# Fitting a nanobody to a zinc ribbon protein

The surface this nanobody covered had three parts: an extended stretch at the target's N-terminus, a loop rich in cysteine and methionine, and a largely hydrophobic patch on a group of helices. The target was a zinc ribbon domain-containing protein from Raoultibacter timonensis, possibly just one domain of it. All structures and binding outcomes here were computed, and none was measured.

Target sequence: MTDLIMCQSCGMPLTDESRGTEADGSPSADYCSFCYQNGSFTQDLTMHEMLEINLQYIDQWNESIDTPMTVDEARAMLETVMPTWKRWQS

Starting nanobody, 117 residues: EVQLVESGGGLVQTGGSLRLSCTASGSTFRLYSMGWYRQVPGTQYELVAGISFIGLTRYEDSVKGRFTISRDNAKNTLYLQMNSLKPEDTGMYYCAGDSVFSDRLSWGQGTQVTVSS

The two are predicted to dock like this:
């Protein structure tokens, strides 16, 4: 069965340590521990609020990428991608 | 359809370094979240290091400070710099990609890393 590589709420890559928990305590297939605990989301955020949180860290994230993104480029990519994540597909 | 090809594995002594590469073809690489999985003999696959399409990184605790994931979107290439290698790092290392338009991972064939004591 295919596991998704990133949190379907915030985009954090899902290692064993970063996974959230379902109501029965089992590891979440879809969400990280910052977003999801005990079968529910830890914060009541809109998609756009989560998007702005991601943009606050753009300089740190650009350190791992050959061609740094501007804030405008990162926003455009997130606006395209985030609606496809399971949390935001409603 | 994306195809992923790993390279850079090999035999190295404890304390040594290797740099793994994964080249993607046939798709829009910059929109993929990417990662390196490994299977140590007798264990499950585990995500060792991941990097999102915007550069957010995460590492398994056992490799933090020793491994560095990065990506070169111009070359459609994912890297894993592996320093201070230990025998426990021995395993098959797989490149994987998660398309923003698909809910299944694409996997490479793997590259063997063997760390001698």
């Amino acid at each position: 069965m295919t596991d998704l590589i990133m949190c379907q709420s915030c985009g954090m890559p899902l290692t064993d340590e970063s996974r959230g928990t379902e109501a029965d305590g089992s590891p979440s297939a879809d969400y990280c521990s910052f977003c999801y605990q005990n079968g529910s989301f830890t914060q009541d955020l809109t998609m756009h609020e989560m998007l702005e949180i991601n943009l606050q860290y753009i300089d740190q994230w650009n350190e791992s990428i050959d061609t740094p993104m501007t804030v405008d480029e990162a926003r455009a990519m997130l606006e395209t991608v985030m609606p496809t994540w399971k949390r935001w597909q409603s | 359809e994306v195809q992923l090809v790993e390279s850079g594995g090999g035999l190295v002594q404890t304390g040594g370094s290797l740099r793994l590469s994964c080249t993607a073809s046939g798709s829009t690489f910059r929109l993929y979240s990417m990662g390196w999985y490994r299977q140590v003999p007798g264990t499950q696959y585990e995500l060792v290091a991941g990097i999102s399409f915007i550069g957010l990184t995460r590492y398994e605790d056992s490799v933090k400070g020793r491994f560095t994931i990065s990506r070169d979107n111009a070359k459609n290439t994912l890297y894993l710099q592996m320093n201070s290698l230990k025998p426990e790092d021995t395993g098959m290392y797989y490149c994987a990609g998660d398309s923003v338009f698909s809910d299944r991972l694409s996997w490479g064939q793997g590259t063997q890393v063997t760390v001698s004591s």

Numbering runs sequentially along each chain, without an antibody scheme. Each candidate was built from the template, meaning the best design so far, and compared with it.

## CDR2 beside the cysteine loop

Ser52→Ala yielded a binder predicted to grip the target about as firmly as the template. Serine and alanine both only grazed target Gly11 and Pro13, so the hydroxyl apparently contributed little. The template kept its serine.

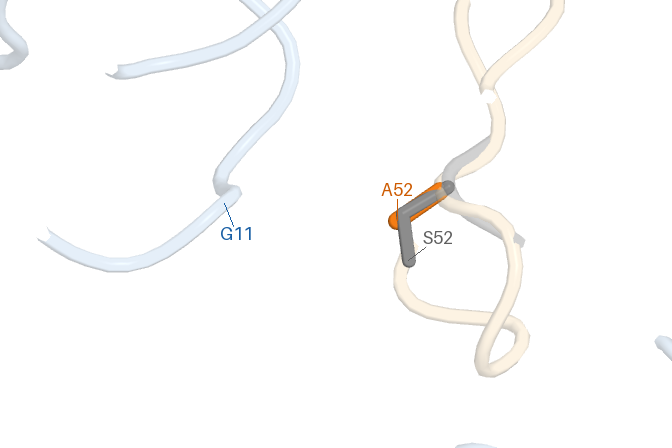
Ser52→Ala near target Gly11, with the old side chain gray, the new one orange and target residues blue. Throughout, dashed lines are the polar contacts of just the one model drawn; only those that persist from model to model count as bonds in the text.

In the model, Ser52→Lys seemed to strongly disfavor complex formation. The candidate could not be placed reliably on the target. Since both serine and alanine fitted, the likely trouble was a long, charged side chain in a tight space beside the loop.

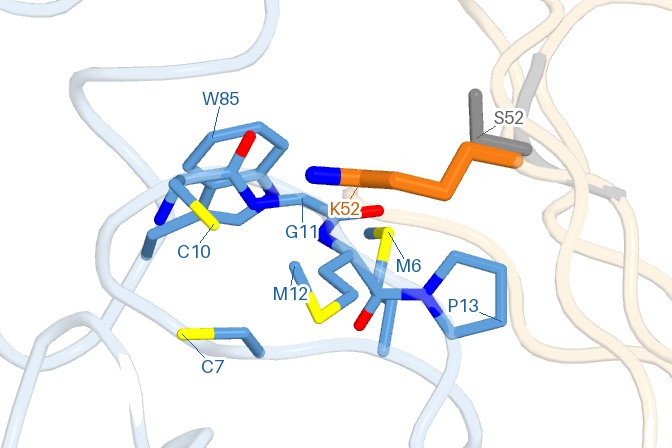
Ser52→Lys laid onto the earlier design's pose, with target Met6, Cys10, Gly11, Met12, Pro13 and Trp85.

## CDR3 and the N-terminal strand

If Ala96→Ile were made, binding would probably be severely compromised. The alanine, at the base of CDR3, had only brushed target Ile5, and no dependable complex emerged with isoleucine. That faint contact explains little, though a branched side chain may have disturbed how the loop sat.

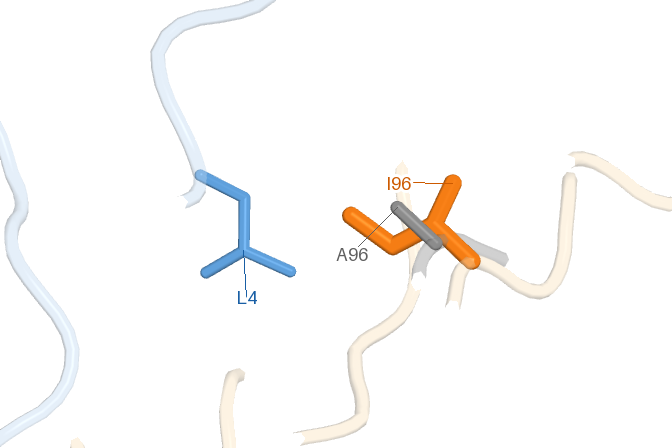
Ala96→Ile beside target Leu4.

Following Asp98→Pro, the modelled complex showed badly impaired binding. The aspartate had rested against target Ile5 and hydrogen-bonded to its backbone, whereas the proline candidate had no trustworthy pose. Proline lacks a backbone NH and restricts the chain's angles, so it may have distorted CDR3 where it met the strand.

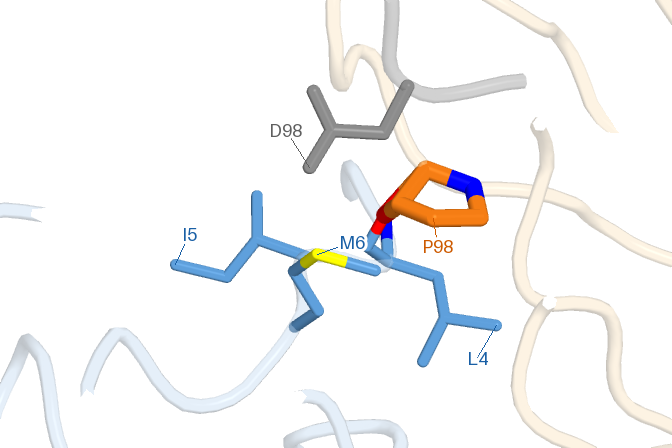
Asp98→Pro with target Leu4, Ile5 and Met6.

## The CDR2 tip on the helices

The Phe53→Trp variant was predicted to be a far weaker binder than the template. Phenylalanine had nestled among target Met77, Leu78, Val81 and Trp85, a good setting for a nonpolar ring. Tryptophan left the binding mode uncertain, perhaps because its larger ring system did not fit.

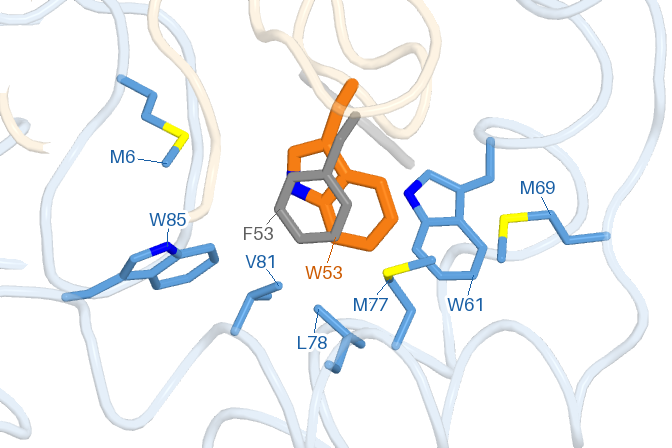
Phe53→Trp with target Met77, Leu78, Val81 and Trp85 among the surrounding residues.

The Ile54→Ala form performed worse than the template in the calculations. The binder's isoleucine had reached target Asn54, Trp61, Met69 and Leu78, while the alanine candidate found no convincing placement. A lone methyl group probably left this mostly greasy hollow underfilled.

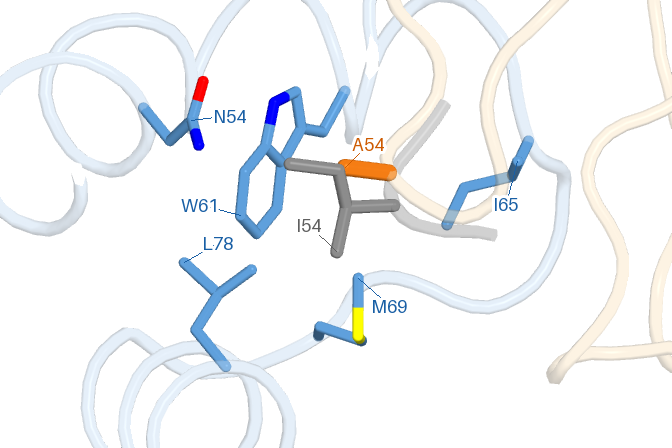
Ile54→Ala facing target Asn54, Trp61, Ile65, Met69 and Leu78.

Gly55→Phe yielded a binder expected to grip much less firmly. Glycine had made only glancing contact with target Trp61, Ser64 and Ile65, and the model could not settle on a complex with phenylalanine. There may have been no room for a ring, or the turn may have needed backbone angles that glycine adopts most easily.

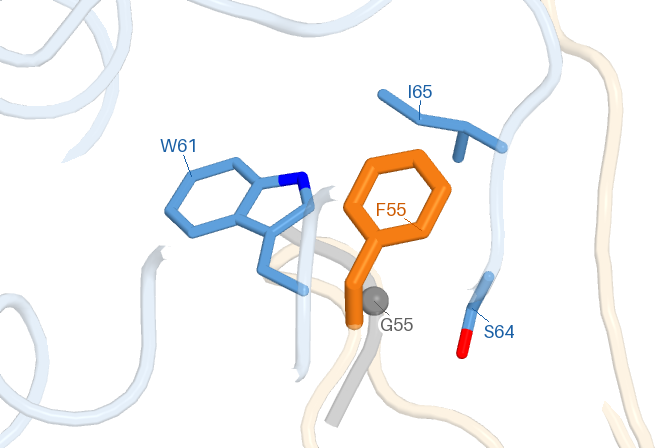
Gly55→Phe near target Trp61, Ser64 and Ile65.

## The flanks of CDR2

Relative to the template, Arg58→Ala seemed to favor complex formation in the model. Arginine had lain across target Met12 and Pro13, and alanine kept only the proline contact. Elsewhere, a hydrogen bond from the backbone of binder Asn73 to target Asp66 disappeared.

Lost contacts do not explain a gain, but a flexible, charged side chain may have been costly to hold against this nonpolar ridge. The Ala58 candidate became the template.

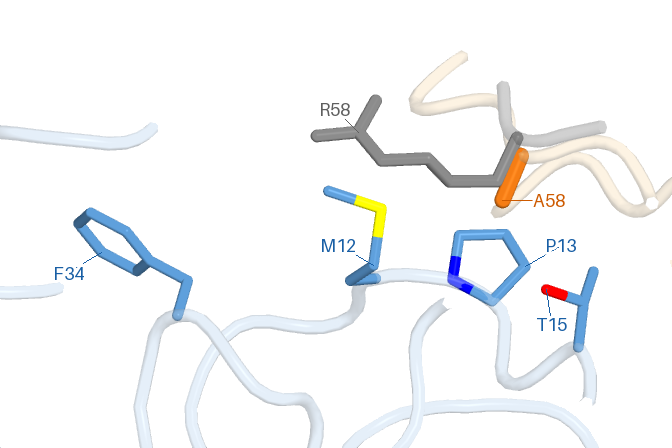
Arg58→Ala with target Met12, Pro13, Thr15 and Phe34.

With Ile51→Ala, binding would probably be heavily compromised. Isoleucine had leaned on target Ser64, and its replacement gave no reliable pose. This position commonly helps support CDR2 in nanobodies, so trimming it may have loosened the loop as well as removing a contact.

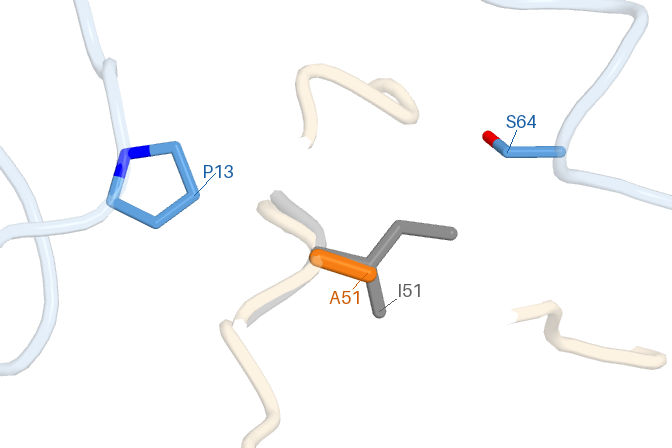
Ile51→Ala near target Pro13 and Ser64.

After Thr57→Ile, predicted binding was impaired. Threonine had skimmed target Met12, Pro13 and Ser64. Isoleucine pressed on Ser64, but binder Ile51 lost its own contact there, while binder Phe53 and Ile54 let go of target Leu78 and Asn54, respectively.

Binder Glu60 gained a hydrogen bond to the backbone of target Asp16, and binder Asp98 met target Leu4, but binder Glu46 approached the like charge of Asp16. The larger side chain appeared to have shifted the fit at the CDR2 tip's expense.

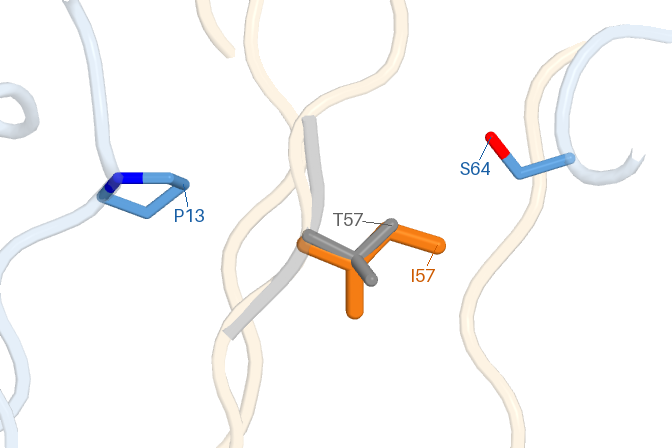
Thr57→Ile beside target Pro13 and Ser64.

## The helical patch around target Trp61 and Met77

The Ile54→Thr variant was a weaker binder than the template by prediction. Threonine still touched target Trp61 and Leu78 but no longer reached Asn54 or Met69, and binder Arg30 picked up target Met77. Threonine branches like isoleucine but is shorter and more polar, which again suggested that the hollow needed hydrophobic bulk.

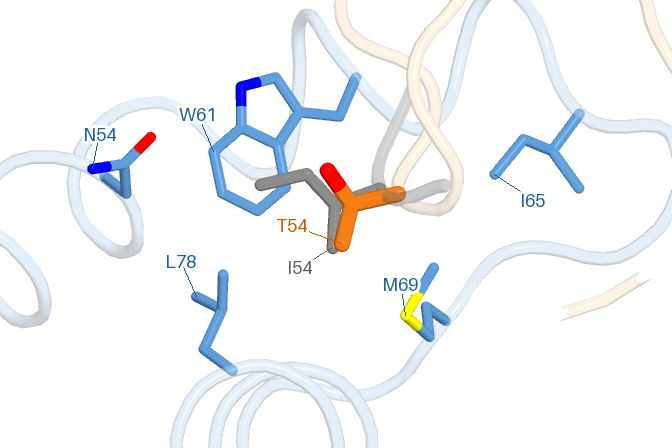
Ile54→Thr with target Asn54, Trp61, Ile65, Met69 and Leu78.

The Gly55→His form was computed to perform far worse than the template. Where glycine had sat lightly by target Trp61, Ser64 and Ile65, histidine allowed no credible placement. A smaller, more polar ring was evidently no remedy for the trouble seen with phenylalanine.

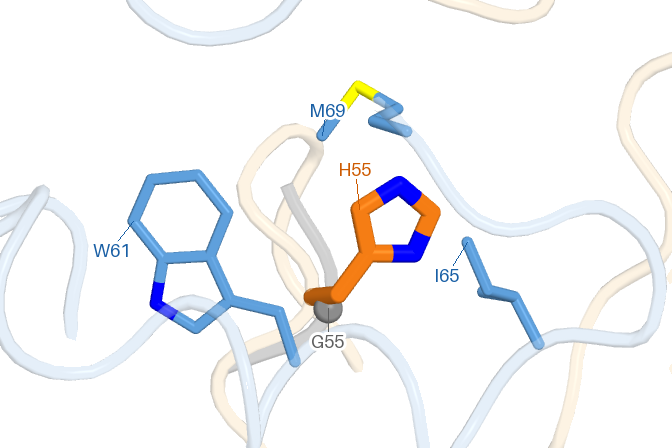
Gly55→His near target Trp61, Ile65 and Met69.

Ile51→Val/Ile54→Gln yielded a binder with a looser predicted grip. Valine only grazed target Pro13 and Ser64, where isoleucine had rested firmly on the serine. Glutamine hydrogen-bonded to target Asn54 but gave up the packing against Trp61, Met69 and Leu78.

Binder Phe53 also gained target Met6, and binder Glu46 moved near the like-charged target Asp16. Trading nonpolar packing for a hydrogen bond looked like a poor bargain, although neither substitution was tested alone.

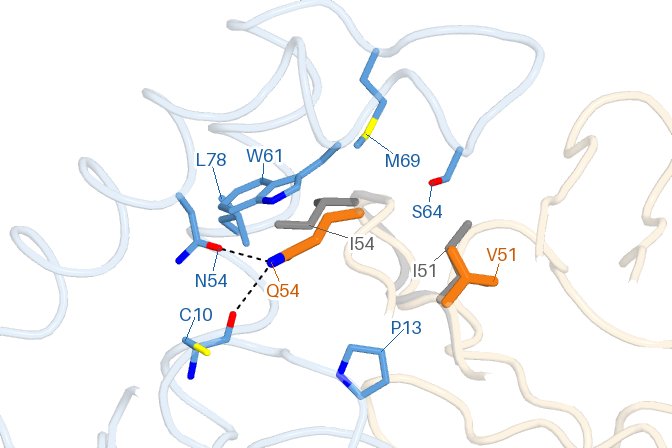
Ile51→Val/Ile54→Gln with target Pro13, Asn54, Trp61, Ser64, Met69 and Leu78.

Leu31→Arg/Phe53→Ser seemed to disfavor the modelled complex. In CDR1, arginine lay against target Met77 as leucine had. Serine also kept Met77 but lost the ring's contacts with target Leu78, Val81 and Trp85. That missing cover was the more obvious suspect, though the arginine may have shared the blame.

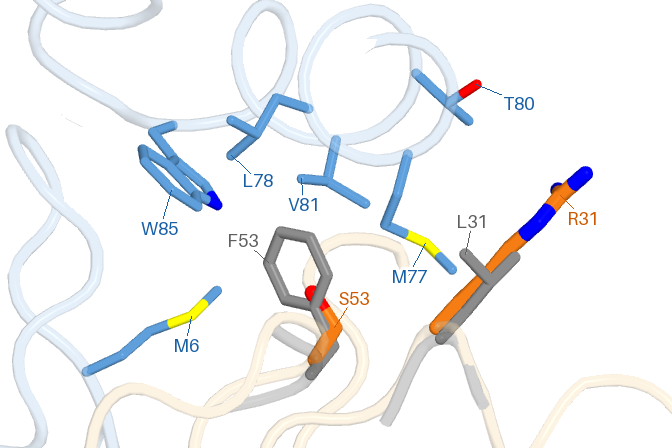
Leu31→Arg/Phe53→Ser with target Met77, Leu78, Thr80, Val81 and Trp85.

If Gly55→Glu were introduced, binding would probably suffer greatly. No well-defined complex was found with glutamate in glycine's place beside target Trp61, Ser64 and Ile65. Nonpolar, polar and charged replacements had now all fared badly, pointing to space or backbone shape as the likely constraint.

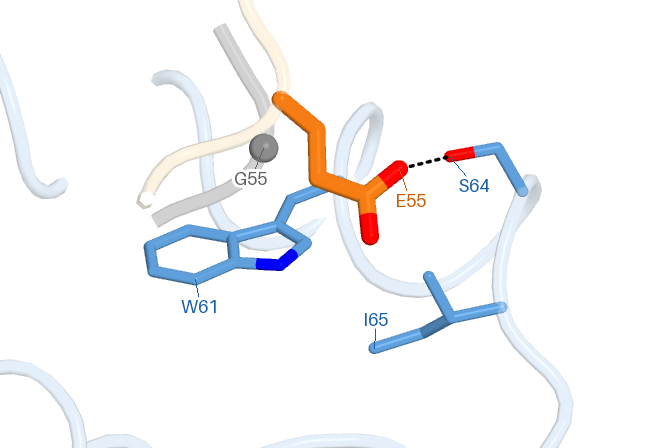
Gly55→Glu near target Trp61, Ser64 and Ile65.

## Along the target's N-terminal segment

Following Ser33→Asn/Asp98→Arg, the complex showed improved binding in the model. Asparagine sat against target Met6 much as serine had. In this template, the aspartate simply rested on target Ile5, whereas arginine formed a salt bridge with target Asp3 and a hydrogen bond to the backbone of Leu4.

The surroundings changed too. Binder Tyr37 hydrogen-bonded to the backbone of target Leu4, binder Leu47 packed against that residue, and the backbone of binder Tyr59 bonded to target Thr15. Meanwhile, binder Phe53 lost target Leu78 and Trp85, and binder Ile54 lost target Asn54.

Placing a positive charge by the acidic N-terminus was a plausible source of the gain, but the two effects could not be separated. Both substitutions entered the template.

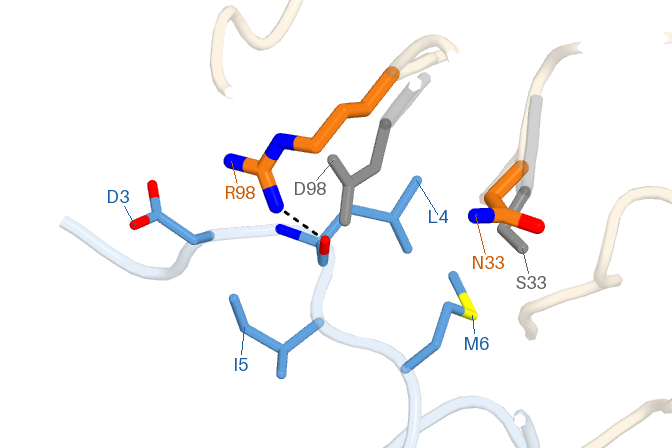
Ser33→Asn/Asp98→Arg with target Asp3, Leu4, Ile5 and Met6.

The Gly97→Leu variant came out as a roughly equivalent binder in the predictions. Leucine, like glycine, made only marginal contact with target Leu4, although binder Phe53 regained target Trp85. The added bulk apparently found little to hold, and glycine stayed.

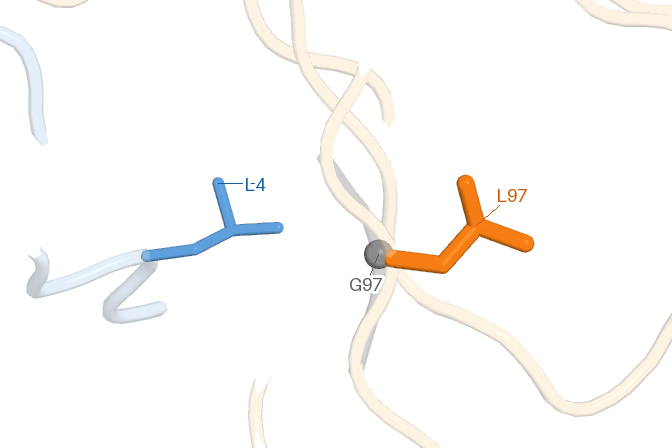
Gly97→Leu beside target Leu4.

The Tyr59→Trp form was expected to perform on a par with the template. Both residues hydrogen-bonded to target Thr15 through their backbone, which may explain why the choice of ring mattered little. New contacts from binder Tyr37 and Tyr45 to target Met1 brought no clear benefit, and tyrosine was retained.

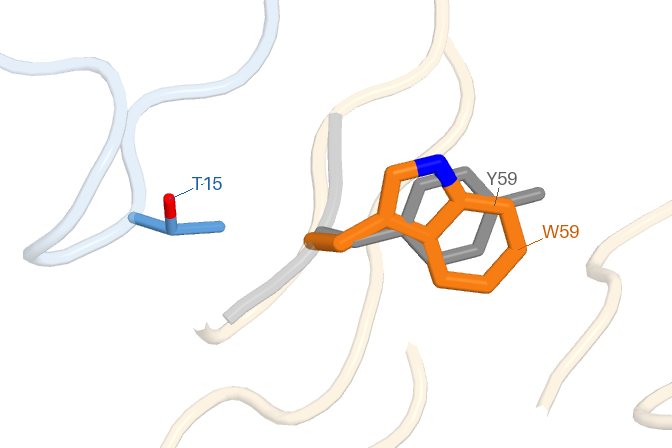
Tyr59→Trp beside target Thr15.

Leu105→Gln yielded a binder predicted to grip more firmly than the template. Leucine had offered only packing against target Leu4. Glutamine kept that, added contact with target Asp3, and hydrogen-bonded to the backbone of target Thr2 and Leu4. Binder Tyr37 also bonded to the Thr2 backbone, and binder Arg98 settled against Asp3.

An extended chain leaves its backbone groups exposed, and glutamine's amide, both a donor and an acceptor, probably suited them better than a hydrocarbon did. The substitution was carried forward.

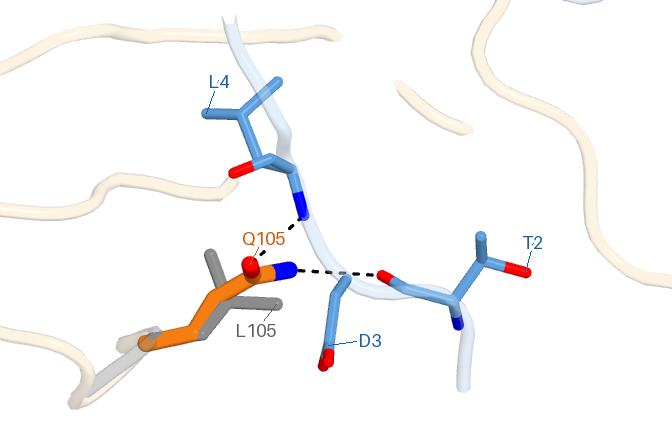
Leu105→Gln with target Thr2, Asp3 and Leu4.

## The whole interface

The best design combined Ser33→Asn, Arg58→Ala, Asp98→Arg and Leu105→Gln. It was predicted to bind far better than the starting nanobody, with a confidently modelled interface.

Final sequence: EVQLVESGGGLVQTGGSLRLSCTASGSTFRLYNMGWYRQVPGTQYELVAGISFIGLTAYEDSVKGRFTISRDNAKNTLYLQMNSLKPEDTGMYYCAGRSVFSDRQSWGQGTQVTVSS

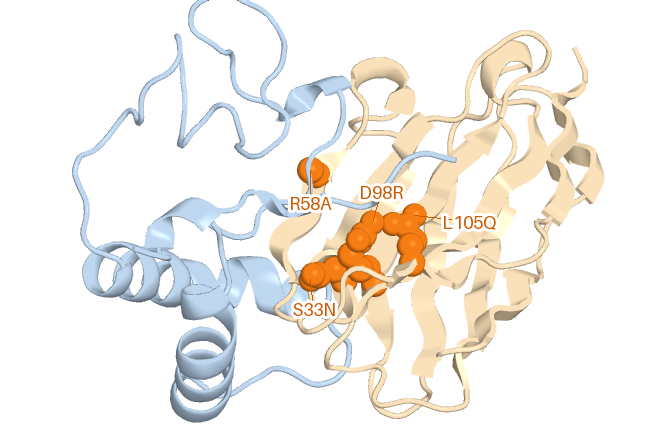
The final complex, with the target pale blue, the binder pale orange and side chains that differ from the start shown as orange spheres.

## What this target wants from a binder

On the helices, the predictions favored well-fitted hydrophobic side chains: binder Phe53 against target Met77 and Val81, and binder Ile54 against target Trp61, Met69 and Leu78. Binder Val100 and Phe101 added cover around target Val81, though neither was varied. The rest of CDR2 did best with Ile51, a small residue at 52, Gly55, Thr57, and alanine in place of arginine at 58, over target Pro13.

At the N-terminus, the predictions favored polar partners. Binder Gln105 and Tyr37 hydrogen-bonded to the exposed target backbone, while binder Arg98, introduced together with Asn33, paired with target Asp3. Extra bulk at binder positions 59 and 97 made little difference.

The predictions argued against crowding binder positions 52, 55, 57 and 96, enlarging the ring at 53, shrinking 51 or 54, making the CDR2 tip polar, and putting proline at 98. In short, they favored a compact, nonpolar CDR2 tip on the helices and a CDR3 that met the N-terminus with hydrogen bonds and a complementary charge.